# Reshaping an antibody interface against a Cytophagales addiction module component

The starting design is an antibody Fv that sits on a mostly helical surface of its target, an addiction module component from Cytophagales. Every structure here, and every gain, loss or lack of change in affinity, is computed rather than measured.

Target sequence: MRVELEEIQLVEHFLYGKLSEAAELDMEVRMLWDREWKEQVAHQQLSYKALQEAGRKQLRQELEQIHQRLFG

Starting design: VH: EVQLVESGGGLVQPGRSLRLSCTASGFIFRFRIMSWVRQAPGKGLEWVAEIEQHQGEIHTEYAESVKGRFTISRDDSKSIVYLQMNSLRTEDTALYYCTRVKEIYIPESPQFIYGMDVWGKGTTVTVSS VL: DIQMTQSPSSVSASVGDRVTITCRASQSIGISFNWYQQKPGKAPKLLIYAATKLQSGVPSRFSGSGSGTDFTLTISSLQPEDFASYFCQQKYGSLWTFGGGTKVEME

Predicted complex (target, then binder):
Amino acid sequence: MRVELEEIQLVEHFLYGKLSEAAELDMEVRMLWDREWKEQVAHQQLSYKALQEAGRKQLRQELEQIHQRLFG
Amino acid sequence: EVQLVESGGGLVQPGRSLRLSCTASGFIFRFRIMSWVRQAPGKGLEWVAEIEQHQGEIHTEYAESVKGRFTISRDDSKSIVYLQMNSLRTEDTALYYCTRVKEIYIPESPQFIYGMDVWGKGTTVTVSS
Amino acid sequence: DIQMTQSPSSVSASVGDRVTITCRASQSIGISFNWYQQKPGKAPKLLIYAATKLQSGVPSRFSGSGSGTDFTLTISSLQPEDFASYFCQQKYGSLWTFGGGTKVEME
Repeated sequence: MRVELEEIQLVEHFLYGKLSEAAELDMEVRMLWDREWKEQVAHQQLSYKALQEAGRKQLRQELEQIHQRLFG
Repeated sequence: EVQLVESGGGLVQPGRSLRLSCTASGFIFRFRIMSWVRQAPGKGLEWVAEIEQHQGEIHTEYAESVKGRFTISRDDSKSIVYLQMNSLRTEDTALYYCTRVKEIYIPESPQFIYGMDVWGKGTTVTVSS
Repeated sequence: DIQMTQSPSSVSASVGDRVTITCRASQSIGISFNWYQQKPGKAPKLLIYAATKLQSGVPSRFSGSGSGTDFTLTISSLQPEDFASYFCQQKYGSLWTFGGGTKVEME
């Protein structure tokens, strides 16, 4: 399956909060009738949530190592 | 035009209940996190509650000051968010705002951050003997 | 609970002045931090999100800086419409907390 560069950028702009109110509404309306679009947005959002969690986990591990070195 | 219109405020005695409503228009309501924020006369802002529909499930959070007394709910078919306020106290006297929450991914961090990007004009609740 | 200490509580300034408002979090919150403007008799309006990013329609004379615990809102050249109250806000976990507010008023 080929993913258009324009479609990738549009999903990014939507999730980054870069769209105008009117454009954001258009994307949300599209999610109501275009299942493939809705799934792409959901998958990309899930990927961003996973990156967020991975970053938080890494930070916790680094802070625990620092704490153990200082007080351990 | 995006609008949030609150209603249901009024004068009520301590210990009584009141239900606020917020009617939303101009956006797809079921996709958005909604919140209540209050402002006592001459005071600052205090968050009250938020509600999100996520993957078919409702998630809510409450400020400690109202937990157990207030209930936030939503009717996605009518684009309305509610705040049921039970066991009201004089310190609950405030202008109550309905807000829409914006969720934004910040790739350089990486994380989602949240902000209240739309506010209604508020509805006044006065709790007095 | 994350406390937000905002200062000053008020500032008297003239049109054209540079105004700086600060907010301190009781623990590190990264960039989970926003600024709001509230004009008398009006609802608050989102001004800056993620500590530094201007909301759509906000003039470039407003800027935000900071991360972690110390945050600053700067108005580079105060305009008549900028006399208002300003509130900082955090949302690091599941709870929202506002700062106490800063009233910017005409000298």

Binder residues are marked HC (heavy chain) or LC (light chain), and unmarked residues belong to the target. Numbering runs sequentially along each chain, not by an antibody scheme.

Two heavy chain loops make most of the contacts. In CDR-H1, HC I28 and HC F31 cover a patch formed by L25, E28, V29, M31 and L32, while HC R32 forms salt bridges with E24 and E28. In CDR-H3, HC I104, HC Y105 and HC P107 gather around Y16, and HC F112 lies against Q45, Y48 and K49. HC E103 and HC Y114 make polar contacts with K49, and HC R100 pairs with E21.

## HC R32->Y and HC P110->G

With HC R32->Y and HC P110->G, predicted affinity falls sharply from that of the starting design. Tyrosine cannot supply the positive charge that HC R32 offers E24 and E28, and glycine removes the rigid proline ring that rests on L51. The mutant cannot be placed reliably on the target, so its contacts are unknown. The starting design remains the running best.

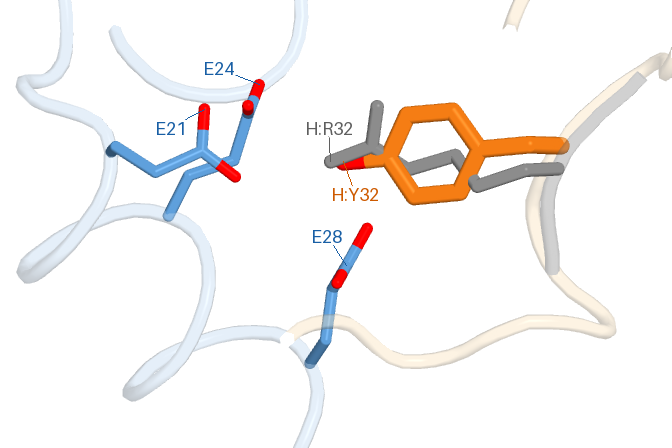
HC R32->Y is laid onto the earlier pose near target E21, E24 and E28, with the old side chain gray, the new one orange and target residues blue. In every panel, a dashed line is a polar contact in that particular model; the text counts only contacts that most of the models share.

## HC R30->K and HC F31->Y

Pairing HC R30->K with HC F31->Y leaves predicted affinity about the same, and neither is kept. The lysine only grazes L32, as the arginine does. The tyrosine covers E28, M31 and L32 just as the phenylalanine does, which suggests that the patch accepts an added hydroxyl without much use for it.

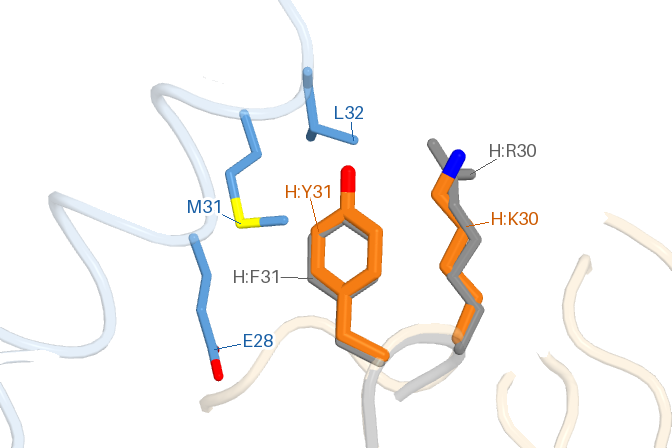
HC F31->Y and HC R30->K appear beside target E28, M31 and L32.

## HC I28->P, HC R32->S and HC Y105->M

Combining HC I28->P, HC R32->S and HC Y105->M is predicted to weaken binding greatly. The original residues pack on the L25 patch, pair with E24 and E28, and lie against Y16 and Y48, respectively. Proline constrains the backbone, serine drops the charge and methionine gives up the ring. No dependable pose emerges to separate these effects.

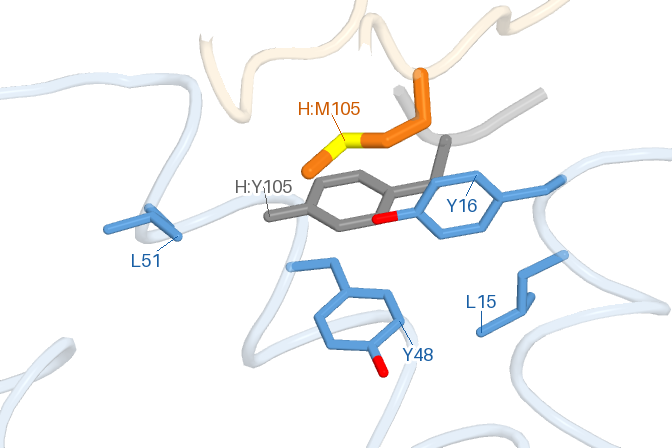
HC Y105->M is shown with target L15, Y16, Y48 and L51.

## HC R30->Q and HC Q53->N

Predicted affinity rises substantially with HC R30->Q and HC Q53->N, and this mutant becomes the running best. The contacts at these positions do not explain the gain. HC position 30 brushes L32 before and after, and HC position 53, in CDR-H2, has no lasting contact in either form. An indirect effect on loop shape or charge is possible.

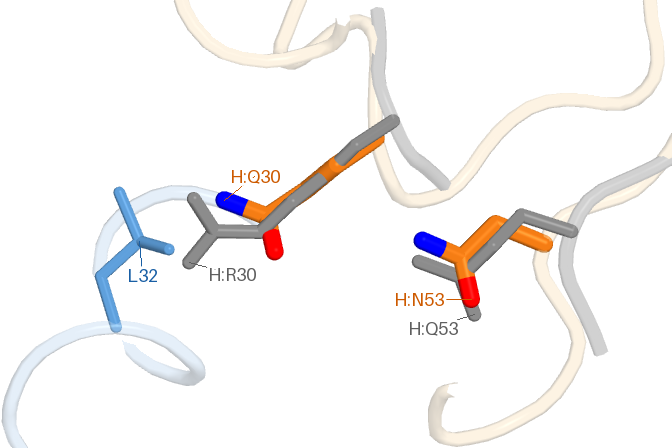
HC R30->Q and HC Q53->N are drawn with target L32.

## HC I28->K, HC R100->N and HC F112->Q

Predicted binding is much weaker with HC I28->K, HC R100->N and HC F112->Q. In the running best, HC I28 packs against L25, E28, V29 and L32 and makes a backbone hydrogen bond to E28. The mutant's placement is uncertain, but a charged lysine probably suits that largely greasy patch poorly. The other substitutions remove the charge facing E21 and the ring lying on Q45, Y48 and K49.

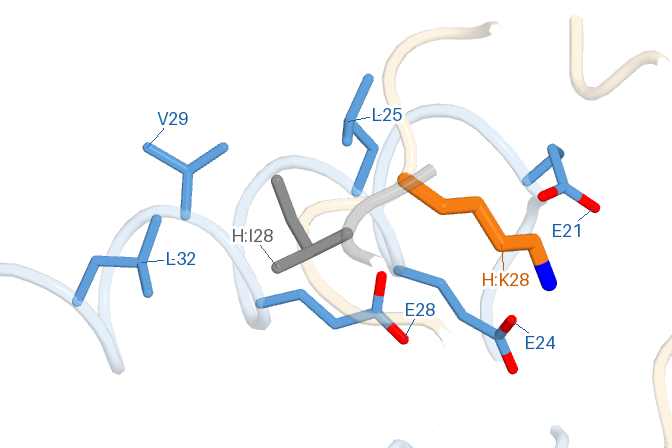
HC I28->K is overlaid on the earlier pose among target L25, E28, V29 and L32.

## HC R32->N, HC Y105->I and HC Y114->L

Together, HC R32->N, HC Y105->I and HC Y114->L bring a large decrease in predicted affinity. Without a trustworthy pose, only chemistry suggests why. Asparagine cannot form salt bridges with E24 and E28, isoleucine offers Y16 and Y48 no flat ring, and leucine has no hydroxyl to hydrogen bond with K49.

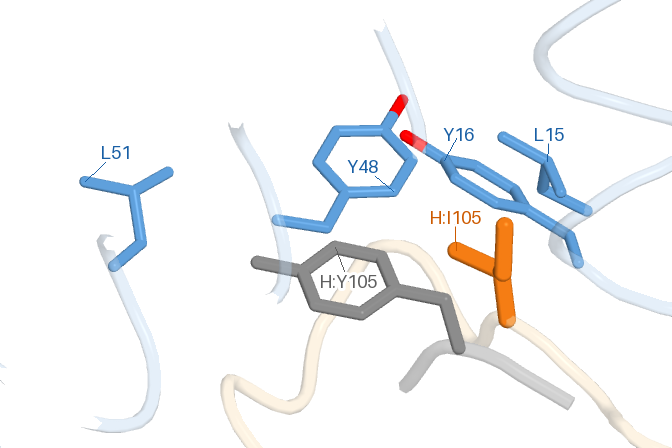
HC Y105->I is placed on the earlier pose beside target L15, Y16, Y48 and L51.

## HC R32->Y, HC H54->L and HC P110->G

The mutant carrying HC R32->Y, HC H54->L and HC P110->G is predicted to bind far more weakly. HC Y32 packs and hydrogen bonds with E28, but the arginine's salt bridges are gone. HC position 54 makes no steady contact either way, and HC G110 only skims Q52.

Elsewhere, HC K102 gains a salt bridge to E24 and HC V2 a backbone hydrogen bond to E21, while HC R100 loses its pairing with E21 and HC Q111 its packing on Q52. A plausible reading is that a neutral hydrogen bond is a poor replacement for a charge between two glutamates.

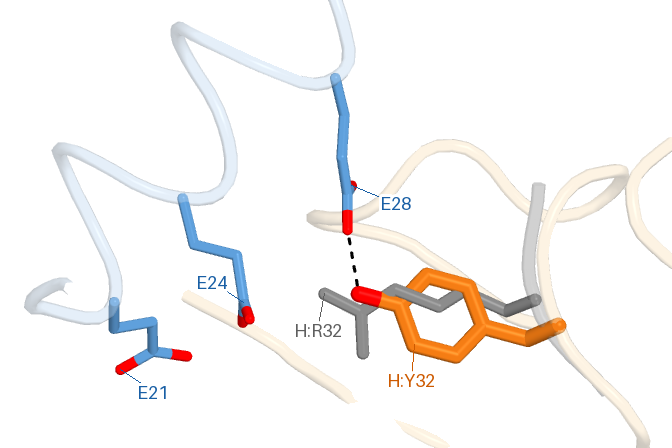
HC R32->Y is seen with target E21, E24 and E28.

## HC I104->N and HC Y105->M

Predicted affinity falls steeply with HC I104->N and HC Y105->M. In the running best, the isoleucine rests on Y16 and G17, and the tyrosine on Y16 and Y48. A polar amide and a flexible chain probably give Y16 a poorer surface to lie against, though the mutant's pose is too uncertain to confirm this.

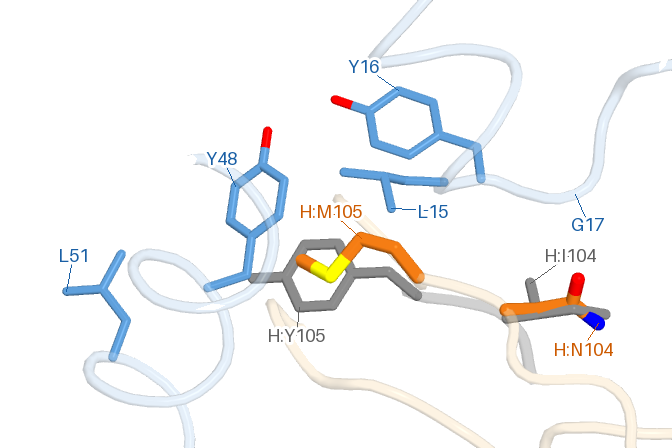
HC I104->N and HC Y105->M appear with target L15, Y16, G17 and Y48.

## HC G26->D and HC P107->A

Introducing HC G26->D and HC P107->A decreases predicted affinity. Local contacts change little: HC position 26 still grazes L25, and the alanine packs on Y16 as the proline does. However, HC I28 loses its backbone hydrogen bond to E28. Glycine and proline both have unusual backbone preferences, so replacing them may shift the loops.

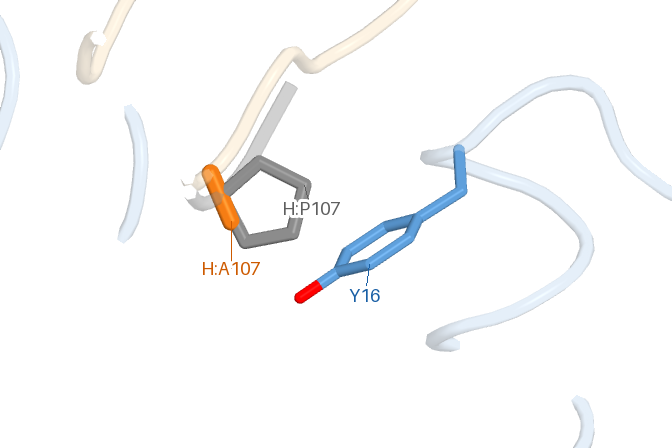
HC P107->A is shown next to target Y16.

## HC P107->M and HC Y114->F

HC P107->M with HC Y114->F is predicted to weaken binding considerably. Methionine keeps the contact with Y16, but phenylalanine lacks the hydroxyl that bonds to K49 and no longer engages the target steadily. The backbone hydrogen bond from HC I28 to E28 also disappears. The missing hydroxyl is a likely contributor, although it is not tested alone.

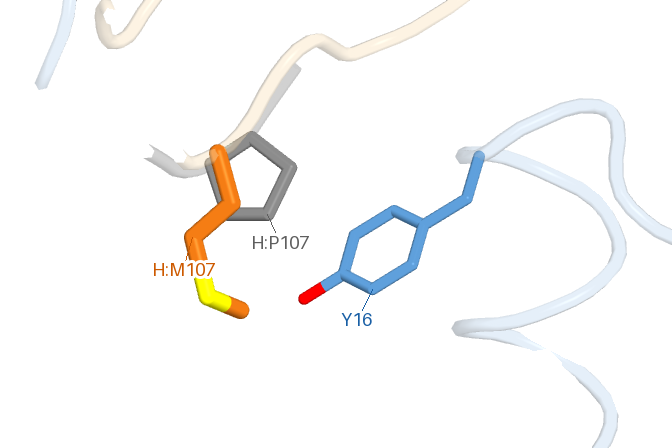
HC P107->M is drawn alongside target Y16.

## HC R100->L and HC Y105->Q

With HC R100->L and HC Y105->Q, predicted binding is far weaker. Leucine cannot pair with E21 as arginine does, and glutamine puts a polar amide where a ring meets Y16 and Y48. Either could matter, and no clear binding mode is found.

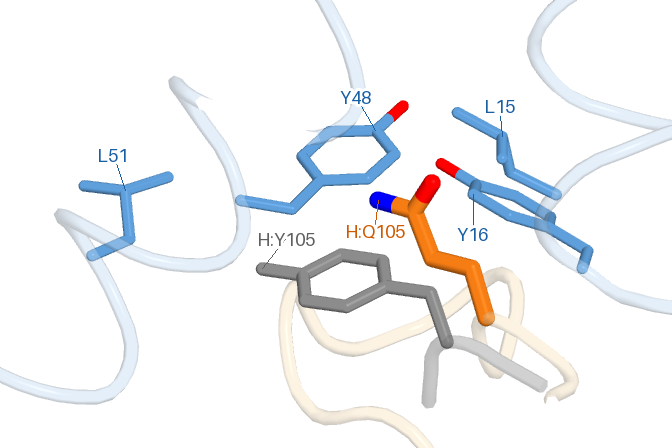
HC Y105->Q is superimposed on the earlier pose near target L15, Y16, Y48 and L51.

## HC R100->A, HC Y105->T and HC P110->G

The substitutions HC R100->A, HC Y105->T and HC P110->G lower predicted affinity by a wide margin. All three shrink CDR-H3 side chains, removing the charge near E21, the ring on Y16 and Y48, and a proline that lightly touches L51 and Q52. Lost packing may be responsible, but where this mutant sits is unresolved.

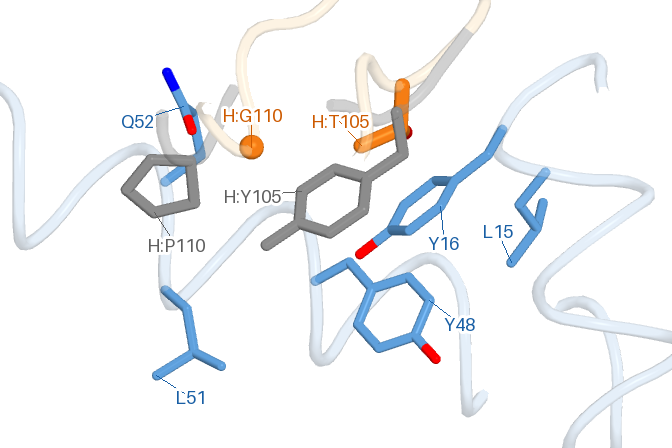
HC Y105->T and HC P110->G are shown with target Y16, Y48, L51 and Q52.

## HC I28->V and LC W96->L

Predicted affinity increases with HC I28->V and LC W96->L, and both join HC Q30 and HC N53 in the running best. Valine, one carbon smaller than isoleucine, no longer packs on L25. It keeps E28, V29 and L32, along with the backbone hydrogen bond to E28.

LC position 96 has no stable target contact before or after, so any effect there is probably internal to the antibody. The contacts show that valine fits, but not why the pair helps.

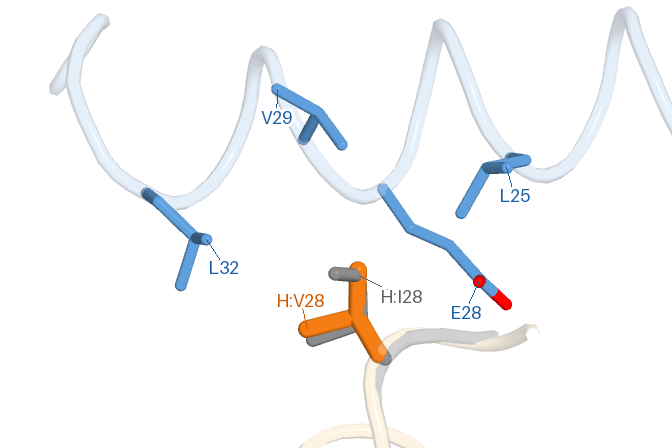
HC I28->V appears among target L25, E28, V29 and L32.

## HC F31->W, HC Y105->L and HC P110->S

Adding HC F31->W, HC Y105->L and HC P110->S makes predicted affinity fall sharply. Tryptophan may be too bulky for the phenylalanine's place on E28, M31 and L32. Leucine offers Y16 and Y48 a hydrophobic group but no ring, and serine replaces a proline that packs on L51. The modelled complex is too uncertain to tell these apart.

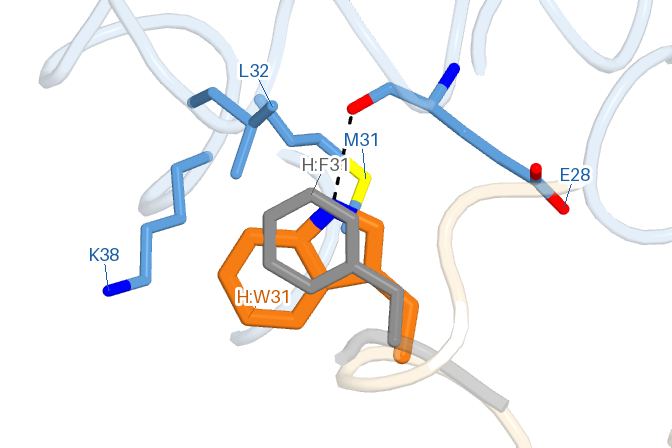
HC F31->W is drawn with target E28, M31, L32 and K38.

## HC F31->M and HC Y105->E

Predicted binding is much weaker after HC F31->M and HC Y105->E. Each loop gives up an aromatic contact, one with M31 and L32 and the other with Y16 and Y48. Burying a glutamate against those tyrosines would probably be costly, though no reliable pose shows where it goes.

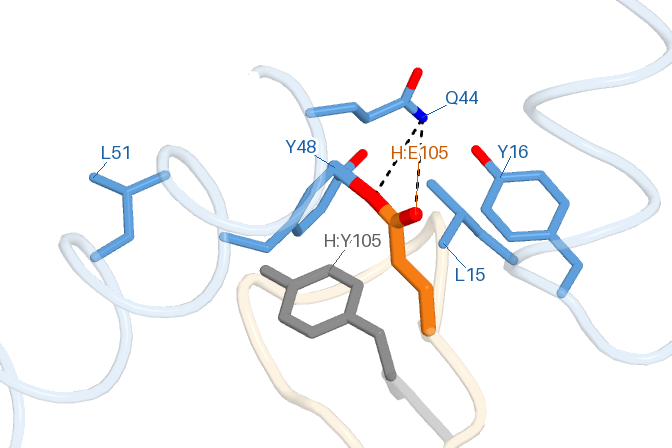
HC Y105->E is seen beside target L15, Y16, Q44, Y48 and L51.

## HC Y105->F, HC P110->G and HC G115->Y

The combination of HC Y105->F, HC P110->G and HC G115->Y is predicted to strengthen binding, and it becomes the running best. Phenylalanine preserves the packing on Y16 and Y48 and the backbone-to-backbone hydrogen bond with L15, so the tyrosine hydroxyl appears dispensable.

HC G110 gives up the packing on L51 and just brushes Q52, while HC Y115, like the glycine before it, makes no steady contact. HC V2 and HC R100 lose their interactions with E21, and HC Q111 stops packing on Q52. These changes do not account for the gain, and no single substitution can claim it.

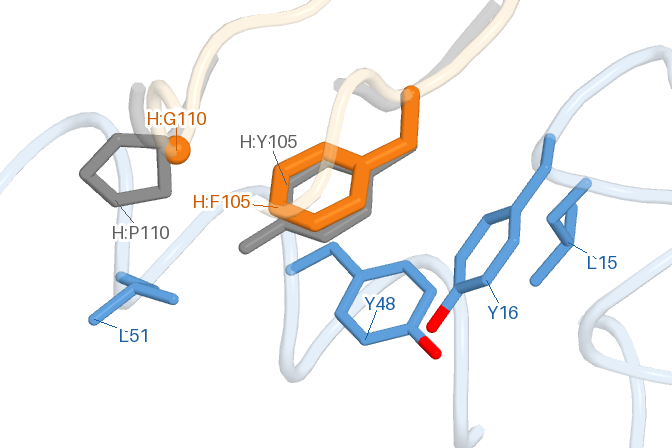
HC Y105->F and HC P110->G appear with target L15, Y16, Y48 and L51.

## HC G26->R and HC K102->L

With HC G26->R and HC K102->L, predicted affinity decreases greatly. HC position 26 remains in glancing contact with L25. In the running best, HC K102 forms a salt bridge with E24, whereas leucine finds no steady partner. Losing that charge pair is the likelier cause, and a backbone hydrogen bond gained between HC V28 and E28 does not appear to compensate.

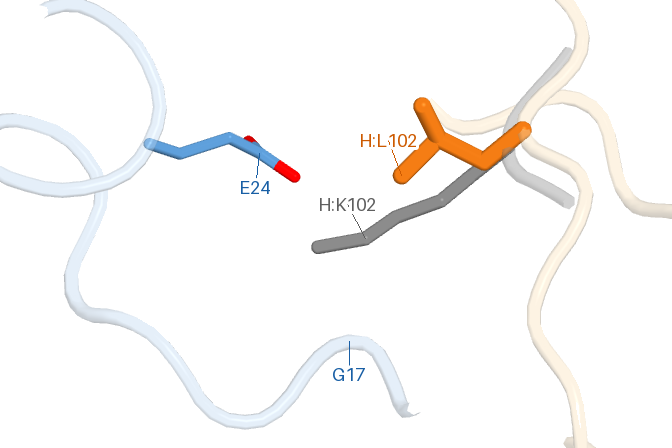
HC K102->L is shown near target G17 and E24.

## The best design overall

The best design carries HC I28->V, HC R30->Q, HC Q53->N, HC Y105->F, HC P110->G, HC G115->Y and LC W96->L. Its predicted binding is far stronger than that of the starting design, and its interface is modelled with confidence.

Final design: VH: EVQLVESGGGLVQPGRSLRLSCTASGFVFQFRIMSWVRQAPGKGLEWVAEIENHQGEIHTEYAESVKGRFTISRDDSKSIVYLQMNSLRTEDTALYYCTRVKEIFIPESGQFIYYMDVWGKGTTVTVSS VL: DIQMTQSPSSVSASVGDRVTITCRASQSIGISFNWYQQKPGKAPKLLIYAATKLQSGVPSRFSGSGSGTDFTLTISSLQPEDFASYFCQQKYGSLLTFGGGTKVEME

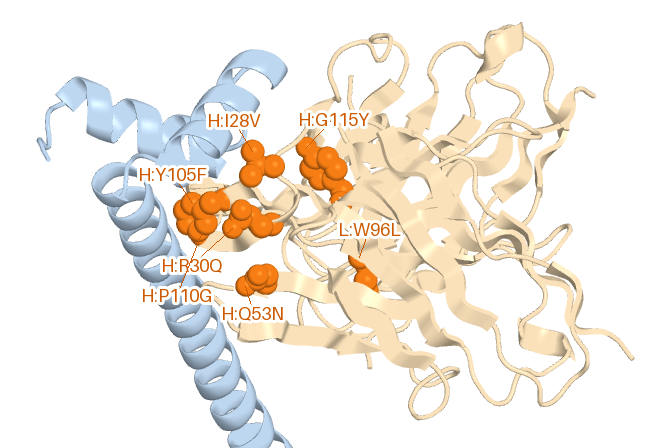
The whole final complex shows the target in pale blue and the binder in pale orange, with side chains that differ from the start as orange spheres.

## What this target wants from a binder

The predictions favor an aromatic ring at HC position 105, against Y16 and Y48, with its backbone bonded to L15. Tyrosine and phenylalanine both serve. Every mutant with a non-aromatic residue there has much weaker predicted binding, although each carries other substitutions too. HC I104, HC P107 and HC F112 complete the packing around those target tyrosines. On the V29, M31 and L32 patch, the favored residues are valine or isoleucine at HC position 28 and phenylalanine or tyrosine at HC position 31.

They also favor matched polar partners: positive HC R32 for E24 and E28, positive HC K102 for E24, and acidic HC E103 plus the HC Y114 hydroxyl for K49. In the final model, LC Y92 also packs and hydrogen bonds with R56. The salt bridge to E21 and the proline contact with L51 look more negotiable, since the best design does without them.

The changes to avoid, by these predictions, are neutralizing the charges facing E24 and E28, stripping rings from the main packing sites, and putting polar or charged side chains on the hydrophobic patches. With that core intact, positions with little or no target contact are worth varying, as every mutant with higher predicted affinity includes such a change.